The target is a HEAT repeat domain-containing protein from Actinophytocola sp.

Target sequence: MPELIRCVDELPRVPTVVDLHWSAMVAARGHTTDTELLAVLLLSAARAGADVVPSAERLLADAEPRVWLSLDRSIRRAWDRASDWSASVADQLSDKPLELVLVACHPDGRVREAAVDRLVGLSHLFVPPVLALRAADWVPEVRDRARRACARLLETGRGTAALAPVAKALRYRRDGGWLAARLTGTGADTPR

Starting minibinder: MTKEELEQKMKNGFEKYRNEQMKKINERYGEGSEEANKLIRKMVAEALFHFVDKYLEDLAELEK

A model of the two together, with the target as the first chain:
């Protein structure tokens, strides 16, 4: 009998598209959101699942805000349990979009900050949600960088709609009010 | 039977199984307890891979 699956090396296989879709369904349903398995599957897809990467990216693009909030923590836990690989990505960031969005949730703030810098150059639909998460980051350097990225995105015609769902879900967190306030039309001149 | 009907049938079976097992675990170990939640996560992961395997096997037969 397999033990509780908590890291990528404990998975019985590289995830299939069906594994990803059904784990996302599980994560979004029920009384409380539980994204632990989905996070491990996403990391496995990024590491070894080249043919399921488009499905993983679409899944993240379509994820509900409450899934993103839970997934942020679950991905961070999954990185902690992938210690050698976690250290390897900290040493040299990938340019692969799926890996970049996952390292934007990394436990090391310097890694998250660097990932934010790389994500701003991408047009993938999962980029605004993760930038919104980092705009409420507990590490000031990450938070400030993400807030500047979000402010630039708000200058585009689609930025408000792209950022709003996660920003609204974050609004009551300690550092979550800044982006929500900016979405109501009268932003401060500088991030706080 | 179409691929979409087979997938929905298998999803429904998985969710029914998940809900039944989750109810049993919660009744035995206490709803909301740390032990119940750990056992539910383990059960859900095992069930997911099992039902996906069954779906893919049945799909292969359907498409013959």
């Amino acid at each position: 009998m397999p033990e509780l699956i908590r890291c990528v090396d404990e998975l019985p296989r590289v995830p299939t598209v069906v594994d990803l879709h059904w784990s996302a369904m599980v994560a979004a349903r029920g009384h409380t959101t539980d994204t632990e398995l989905l996070a491990v599957l996403l990391l496995s897809a990024a590491r070894a699942g080249a043919d399921v990467v488009p499905s993983a990216e679409r899944l993240l693009a379509d994820a509900e805000p409450r899934v993103w909030l839970s997934l942020d923590r679950s991905i961070r836990r999954a990185w902690d349990r992938a210690s050698d690989w976690s250290a390897s990505v900290a040493d040299q960031l990938s340019d692969k979009p799926l890996e970049l969005v996952l390292v934007a949730c990394h436990p090391d703030g310097r890694v998250r900050e660097a990932a934010v810098d790389r994500l701003v150059g991408l047009s993938h639909l999962f980029v605004p949600p993760v930038l919104a998460l980092r705009a409420a980051d507990w590490v000031p350097e990450v938070r400030d960088r993400a807030r500047r990225a979000c402010a630039r995105l708000l200058e585009t015609g689609r930025g408000t709609a792209a950022l709003a769902p996660v920003a609204k879900a974050l609004r009551y967190r300690r550092d979550g009010g800044w982006l929500a306030a900016r979405l109501t039309g009268t932003g401060a001149d500088t991030p706080r | 039977m179409t691929k979409e009907e087979l997938e929905q049938k298998m999803k429904n079976g998985f969710e029914k199984y998940r809900n039944e097992q989750m109810k049993k675990i919660n009744e035995r170990y206490g709803e909301g307890s740390e032990e119940a939640n750990k056992l539910i996560r383990k059960m859900v992961a095992e069930a997911l891979f099992h039902f996906v395997d069954k779906y893919l096997e049945d799909l292969a037969e359907l498409e013959k």

Every structure and outcome described here is a computational prediction, not a measurement.

Problem: Is a binder mutant carrying F14P and L48Q likely to gain or lose affinity?

Solution: It is predicted to lose a great deal. In the starting binder, Phe14 on the first helix rests against the target's Trp22, Met25 and Val26, while Leu48 on the second meets Trp22 and Ser23. The mutant cannot be placed reliably. Proline may disrupt the helix and glutamine may be too polar, but their effects cannot be separated. The starting design stays.

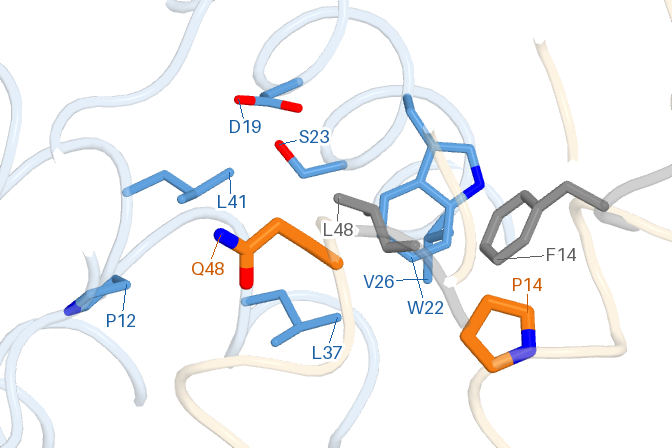
F14P and L48Q near target Trp22, Ser23 and Val26, with old side chains gray, new ones orange and target residues blue. Dashes in these pictures mark polar contacts in a single prediction; some don't hold up in repeat predictions, and the text doesn't count them.

Problem: Would E7I be considered an affinity-maturing change?

Solution: No, predicted affinity erodes sharply. Glu7, on the binder's first helix, only grazes the target's Trp22, yet isoleucine leaves the binding position uncertain. So slight a contact does not explain the loss.

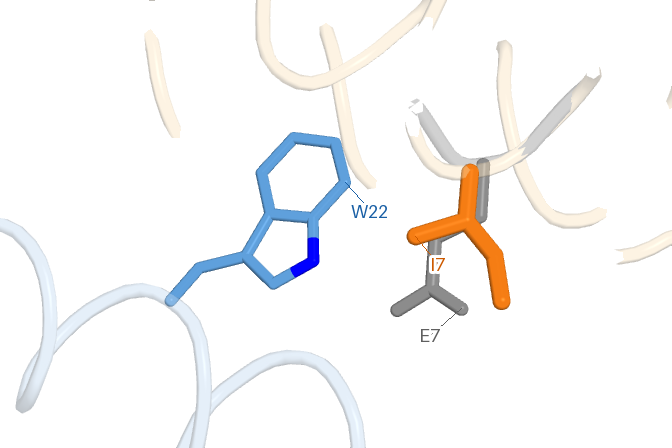
E7I, overlaid on the earlier pose, beside target Trp22.

Problem: Hypothetically, would A45K make the binder worse or better?

Solution: Much worse, by prediction. Ala45, on the binder's second helix, nestles against the target's Ile5 and Leu37. No dependable complex emerges with lysine, which is probably too long or too charged for this oily spot.

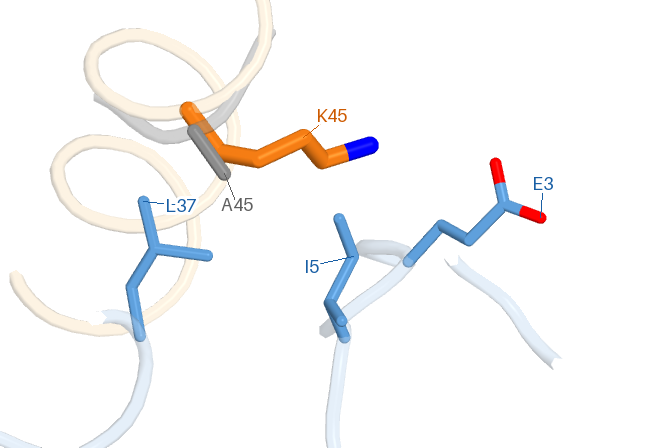
A45K with target Glu3, Ile5 and Leu37.

Problem: Which label suits V52M: beneficial, detrimental or neutral?

Solution: Strongly detrimental, as modelled. The binder's Val52, on the second helix, touches the target's Val18 and Trp22, whereas the mutant has no clear placement. Methionine is also hydrophobic, so valine's compact shape may matter.

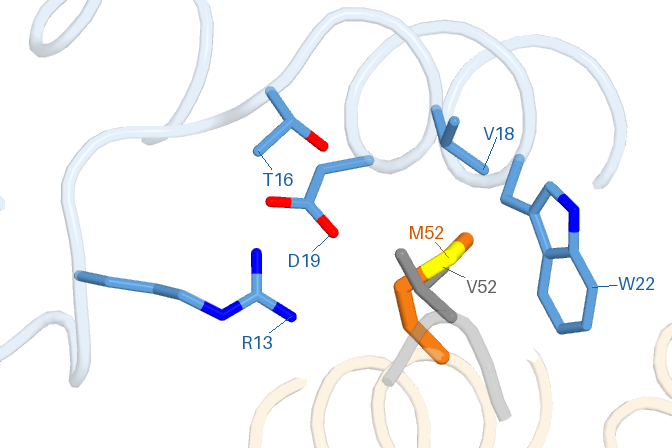
V52M with target Val18, Asp19 and Trp22.

Problem: Is K42E likely to gain or lose affinity?

Solution: A large loss is expected. Lys42, on the binder's second helix, lies against the target's Glu3. Reversing its charge plausibly sets two acids against each other, and the docking becomes unreliable.

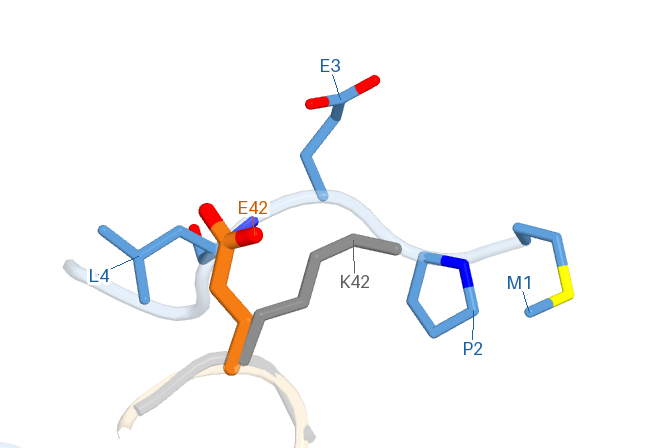
K42E, overlaid on the earlier pose, near target Pro2, Glu3 and Leu4.

Problem: Would F49I mature affinity?

Solution: No, computed affinity falls steeply. Phe49, on the binder's second helix, is surrounded by the target's Leu11, Pro12, Arg13, Asp19 and Leu41. Isoleucine yields no trustworthy arrangement, perhaps because a short, branched side chain cannot fill the space of a flat ring.

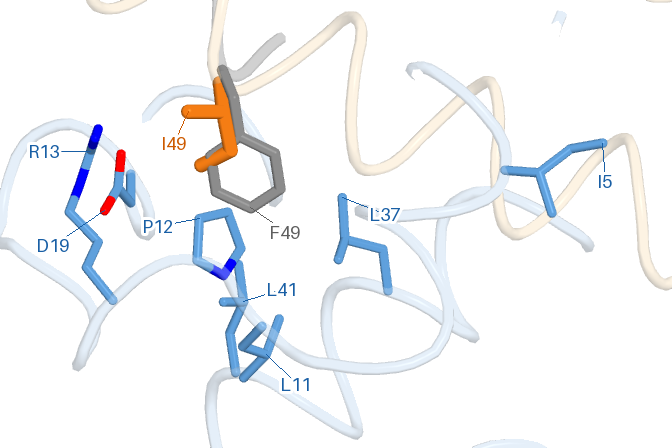
F49I among target Leu11, Pro12, Arg13, Asp19 and Leu41.

Problem: Would V52N make binding worse or better?

Solution: Far worse, according to the prediction. Asn52 keeps the target's Trp22 and hydrogen-bonds to its Asp19, but gives up Val18. The binder shifts, and its Arg18 forms a salt bridge with target Asp34. Meanwhile, its Phe14, Ala45 and Phe49 lose the target's Met25, Leu37 and Leu11, respectively. The new polar links apparently cannot repay the lost hydrophobic fit.

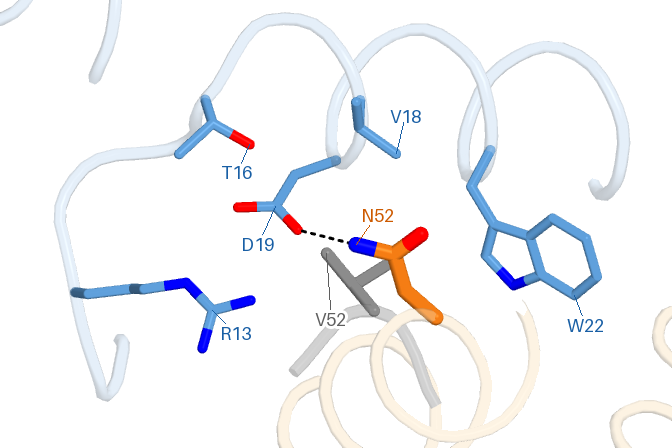
V52N with target Val18, Asp19 and Trp22.

Problem: Is E7L beneficial, detrimental or neutral?

Solution: It is predicted to be very detrimental. Like isoleucine, leucine leaves the complex poorly defined. Glu7's faint touch on target Trp22 again offers no explanation, though the binder may prefer a polar or acidic residue here.

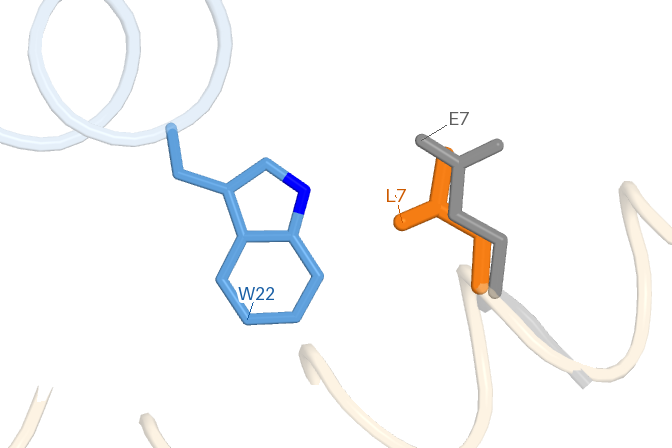
E7L, overlaid on the earlier pose, beside target Trp22.

Problem: Is the mutant with K11D and A45W likely to gain or lose affinity?

Solution: It is expected to lose heavily. Lys11, on the binder's first helix, lies along the target's Trp22 and Met25, which short aspartate may not reach. Tryptophan, like lysine before it, may crowd Ala45's place by target Ile5 and Leu37. The mutant has no credible docking, and either replacement could be responsible.

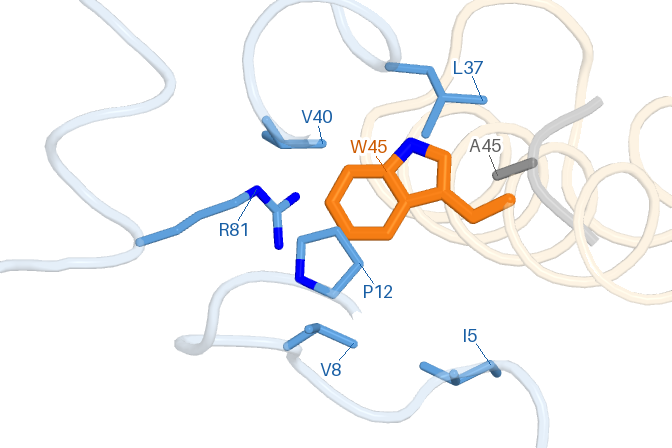
A45W with target Ile5, Pro12 and Leu37.

Problem: Would E15L with D53E be considered affinity-maturing?

Solution: Yes, predicted affinity improves. On the binder's first helix, position 15 trades a salt bridge with target Arg29 for hydrophobic contact with Met25. On the second, Asp53's salt bridge with target Arg13 fades to a marginal contact from Glu53. Exposed salt bridges often contribute little, so leucine's packing may be worth more, although neither replacement is tested alone. Both are carried forward in the best design so far.

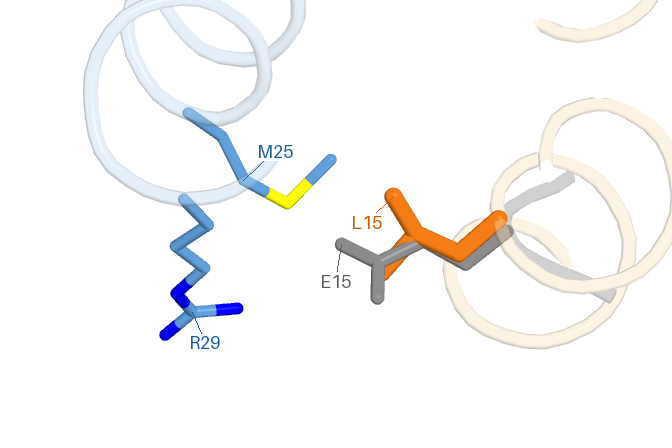
E15L with target Met25 and Arg29.

Problem: Would adding F14W and L15W make the binder worse or better?

Solution: Much worse, as computed. Binder Trp15 spreads over the target's Met25, Val26 and Arg29, but Trp14 keeps only Val26, losing Trp22 and Met25. Binder Leu56 gains target Val18, while the binder's Arg18, Ala45 and Phe49 lose Val26, Leu37 and Leu11, respectively. The neighboring large rings may disturb the fit along both helices, and neither is kept.

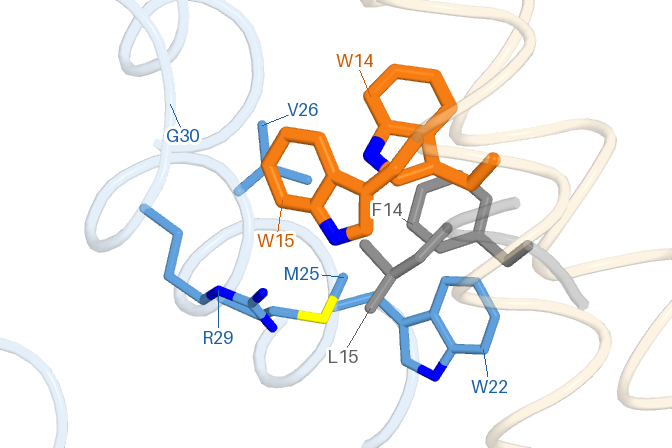
F14W and L15W with target Trp22, Met25, Val26 and Arg29.

Problem: Which label fits L48I with F49R: beneficial, detrimental or neutral?

Solution: Severely detrimental, by prediction. In the best design so far, Leu48 meets the target's Asp19, Trp22, Ser23 and Leu37, and Phe49's pocket also includes Ile5 and Leu37. The mutant finds no convincing position. Arginine brings charge into a largely oily pocket beside target Arg13, and isoleucine branches closer to the backbone than leucine. Either could spoil the fit.

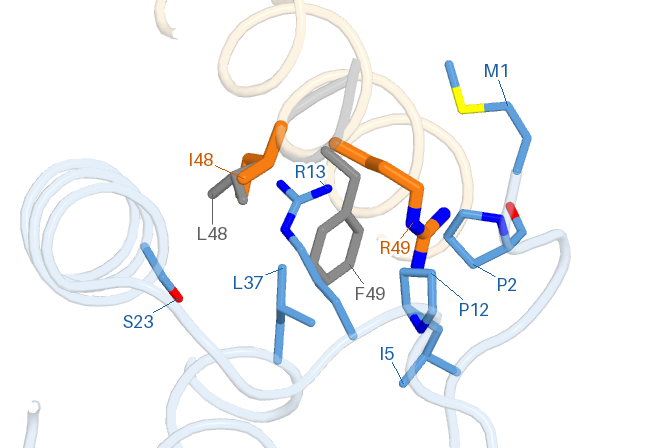
L48I and F49R, overlaid on the earlier pose, near target Pro12, Arg13, Ser23 and Leu37.

Problem: Is K16E likely to gain or lose affinity?

Solution: It is predicted to gain. Neither lysine nor glutamate at this position on the binder's first helix touches the target consistently, so contacts do not explain the result. A change in overall charge or helix stability is possible. K16E joins the best design so far.

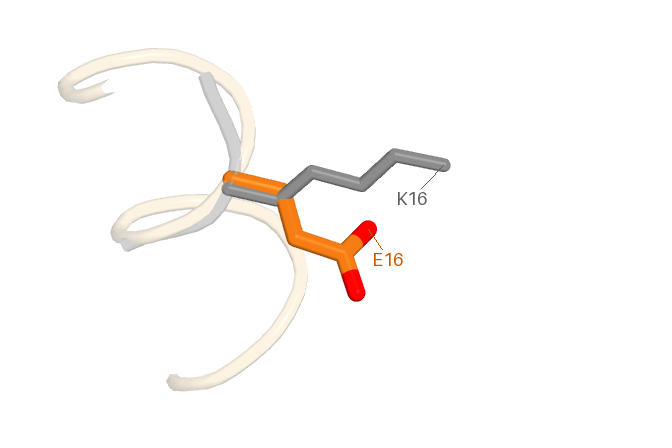
K16E, with no target residue close enough to draw.

Problem: Would L15M with L48V mature affinity?

Solution: No, modelled affinity drops markedly. Binder Leu15 reaches the target's Met25 and Arg29, but Met15 keeps only Arg29. Val48 touches target Leu37 instead of Asp19, Trp22 and Ser23. The binder's Met10 and Phe51 pick up Trp22, but its Phe49 loses a backbone hydrogen bond to target Arg13. Leucine may fill these sites better, though the pair does not reveal which matters more. Both leucines stay.

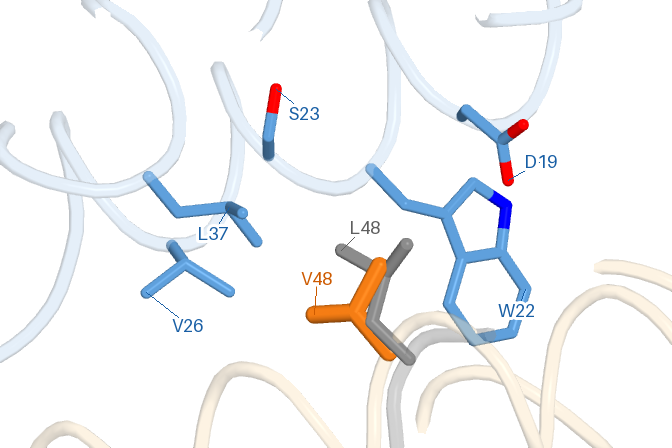
L48V with target Asp19, Trp22, Ser23 and Leu37.

Problem: Would E7F with F49Y make the binder worse or better?

Solution: The prediction is far worse. Position 7, which barely reaches target Trp22, again turns hydrophobic, and tyrosine adds a hydroxyl to Phe49's close-fitting site by target Leu11, Pro12 and Leu41. No reliable complex results. Since other replacements of Glu7 do badly alone, tyrosine cannot be singled out.

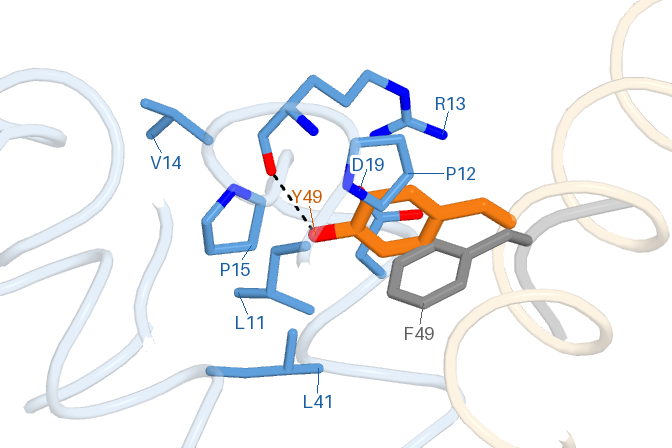
F49Y among target Leu11, Pro12, Arg13, Asp19 and Leu41.

Problem: Is K11V with F49V beneficial, detrimental or neutral?

Solution: Highly detrimental, as predicted. Binder Val11 keeps the target's Trp22 and Met25 and adds Val26, but Val49 retains only Pro12 and Arg13, without the backbone hydrogen bond. The binder shifts, so its Met10, Asn12 and Arg18 gain the target's Trp22, Arg29 and Asp34, respectively. Its Phe14 and Leu15 lose target Met25, and its Arg41 loses Glu36. An underfilled pocket at position 49 would agree with F49I, although K11V may contribute.

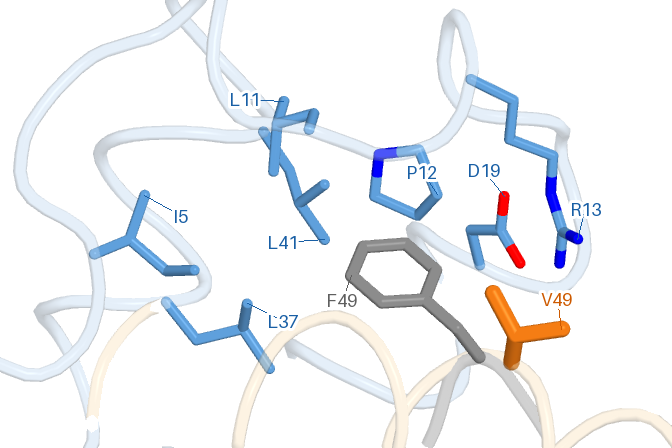
F49V among target Ile5, Leu11, Pro12, Arg13, Leu37 and Leu41.

Problem: Is M10Y likely to gain or lose affinity?

Solution: A gain is expected. On the binder's first helix, Tyr10 only brushes target Trp22, as Met10 does in the best design so far, and binder Tyr55 loses its contact with that tryptophan. The contacts do not account for the improvement. M10Y is kept.

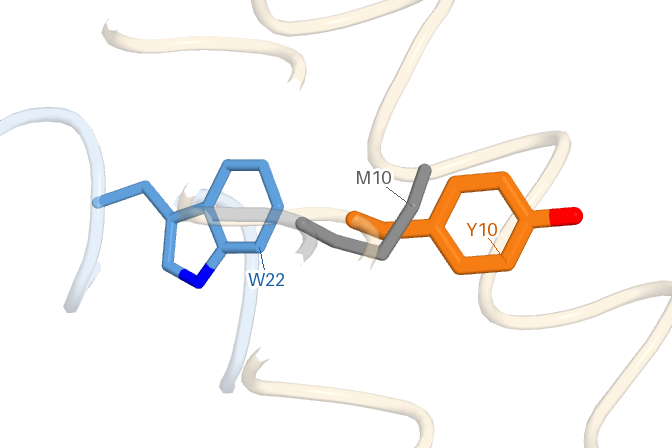
M10Y beside target Trp22.

The best design overall carries M10Y, E15L, K16E and D53E. It is predicted to bind far better than the starting design, with a confidently modelled interface.

Final sequence: MTKEELEQKYKNGFLEYRNEQMKKINERYGEGSEEANKLIRKMVAEALFHFVEKYLEDLAELEK

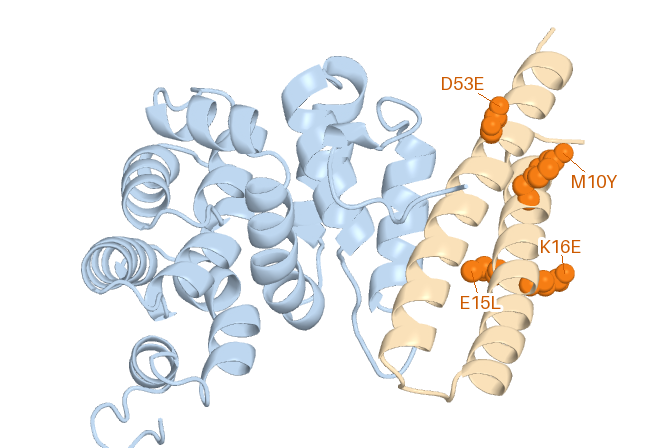
The final complex, with the target pale blue, the binder pale orange and the changed side chains as orange spheres.

The predictions favor a binder that surrounds the target's Trp22 with nonpolar surface. On the first helix, Lys11 and Phe14 cover Trp22 and Met25, with Leu15 adding to the Met25 contact. On the second, Leu48, Phe51 and compact Val52 also meet Trp22, while Tyr55 and Leu56 reach the target's Val18 and Thr16.

Further along the target, they favor phenylalanine at binder position 49, in the pocket lined by Ile5, Leu11, Pro12, Leu37 and Leu41, and a small alanine at 45 against Leu37. Positive residues suit the acidic edge, with binder Arg41 bridging to target Asp34, and binder Lys42 lying by Glu3 and hydrogen-bonding to the backbone of Pro2.

For less clear reasons, the predictions also favor Glu7, Tyr10 and Glu16 in the binder, and Glu53 when paired with Leu15. They disfavor hydrophobic residues at 7, an acid at 42, bulk at 45, smaller side chains at 49, and longer or polar ones at 52. New polar contacts are best avoided when they cost the hydrophobic fit.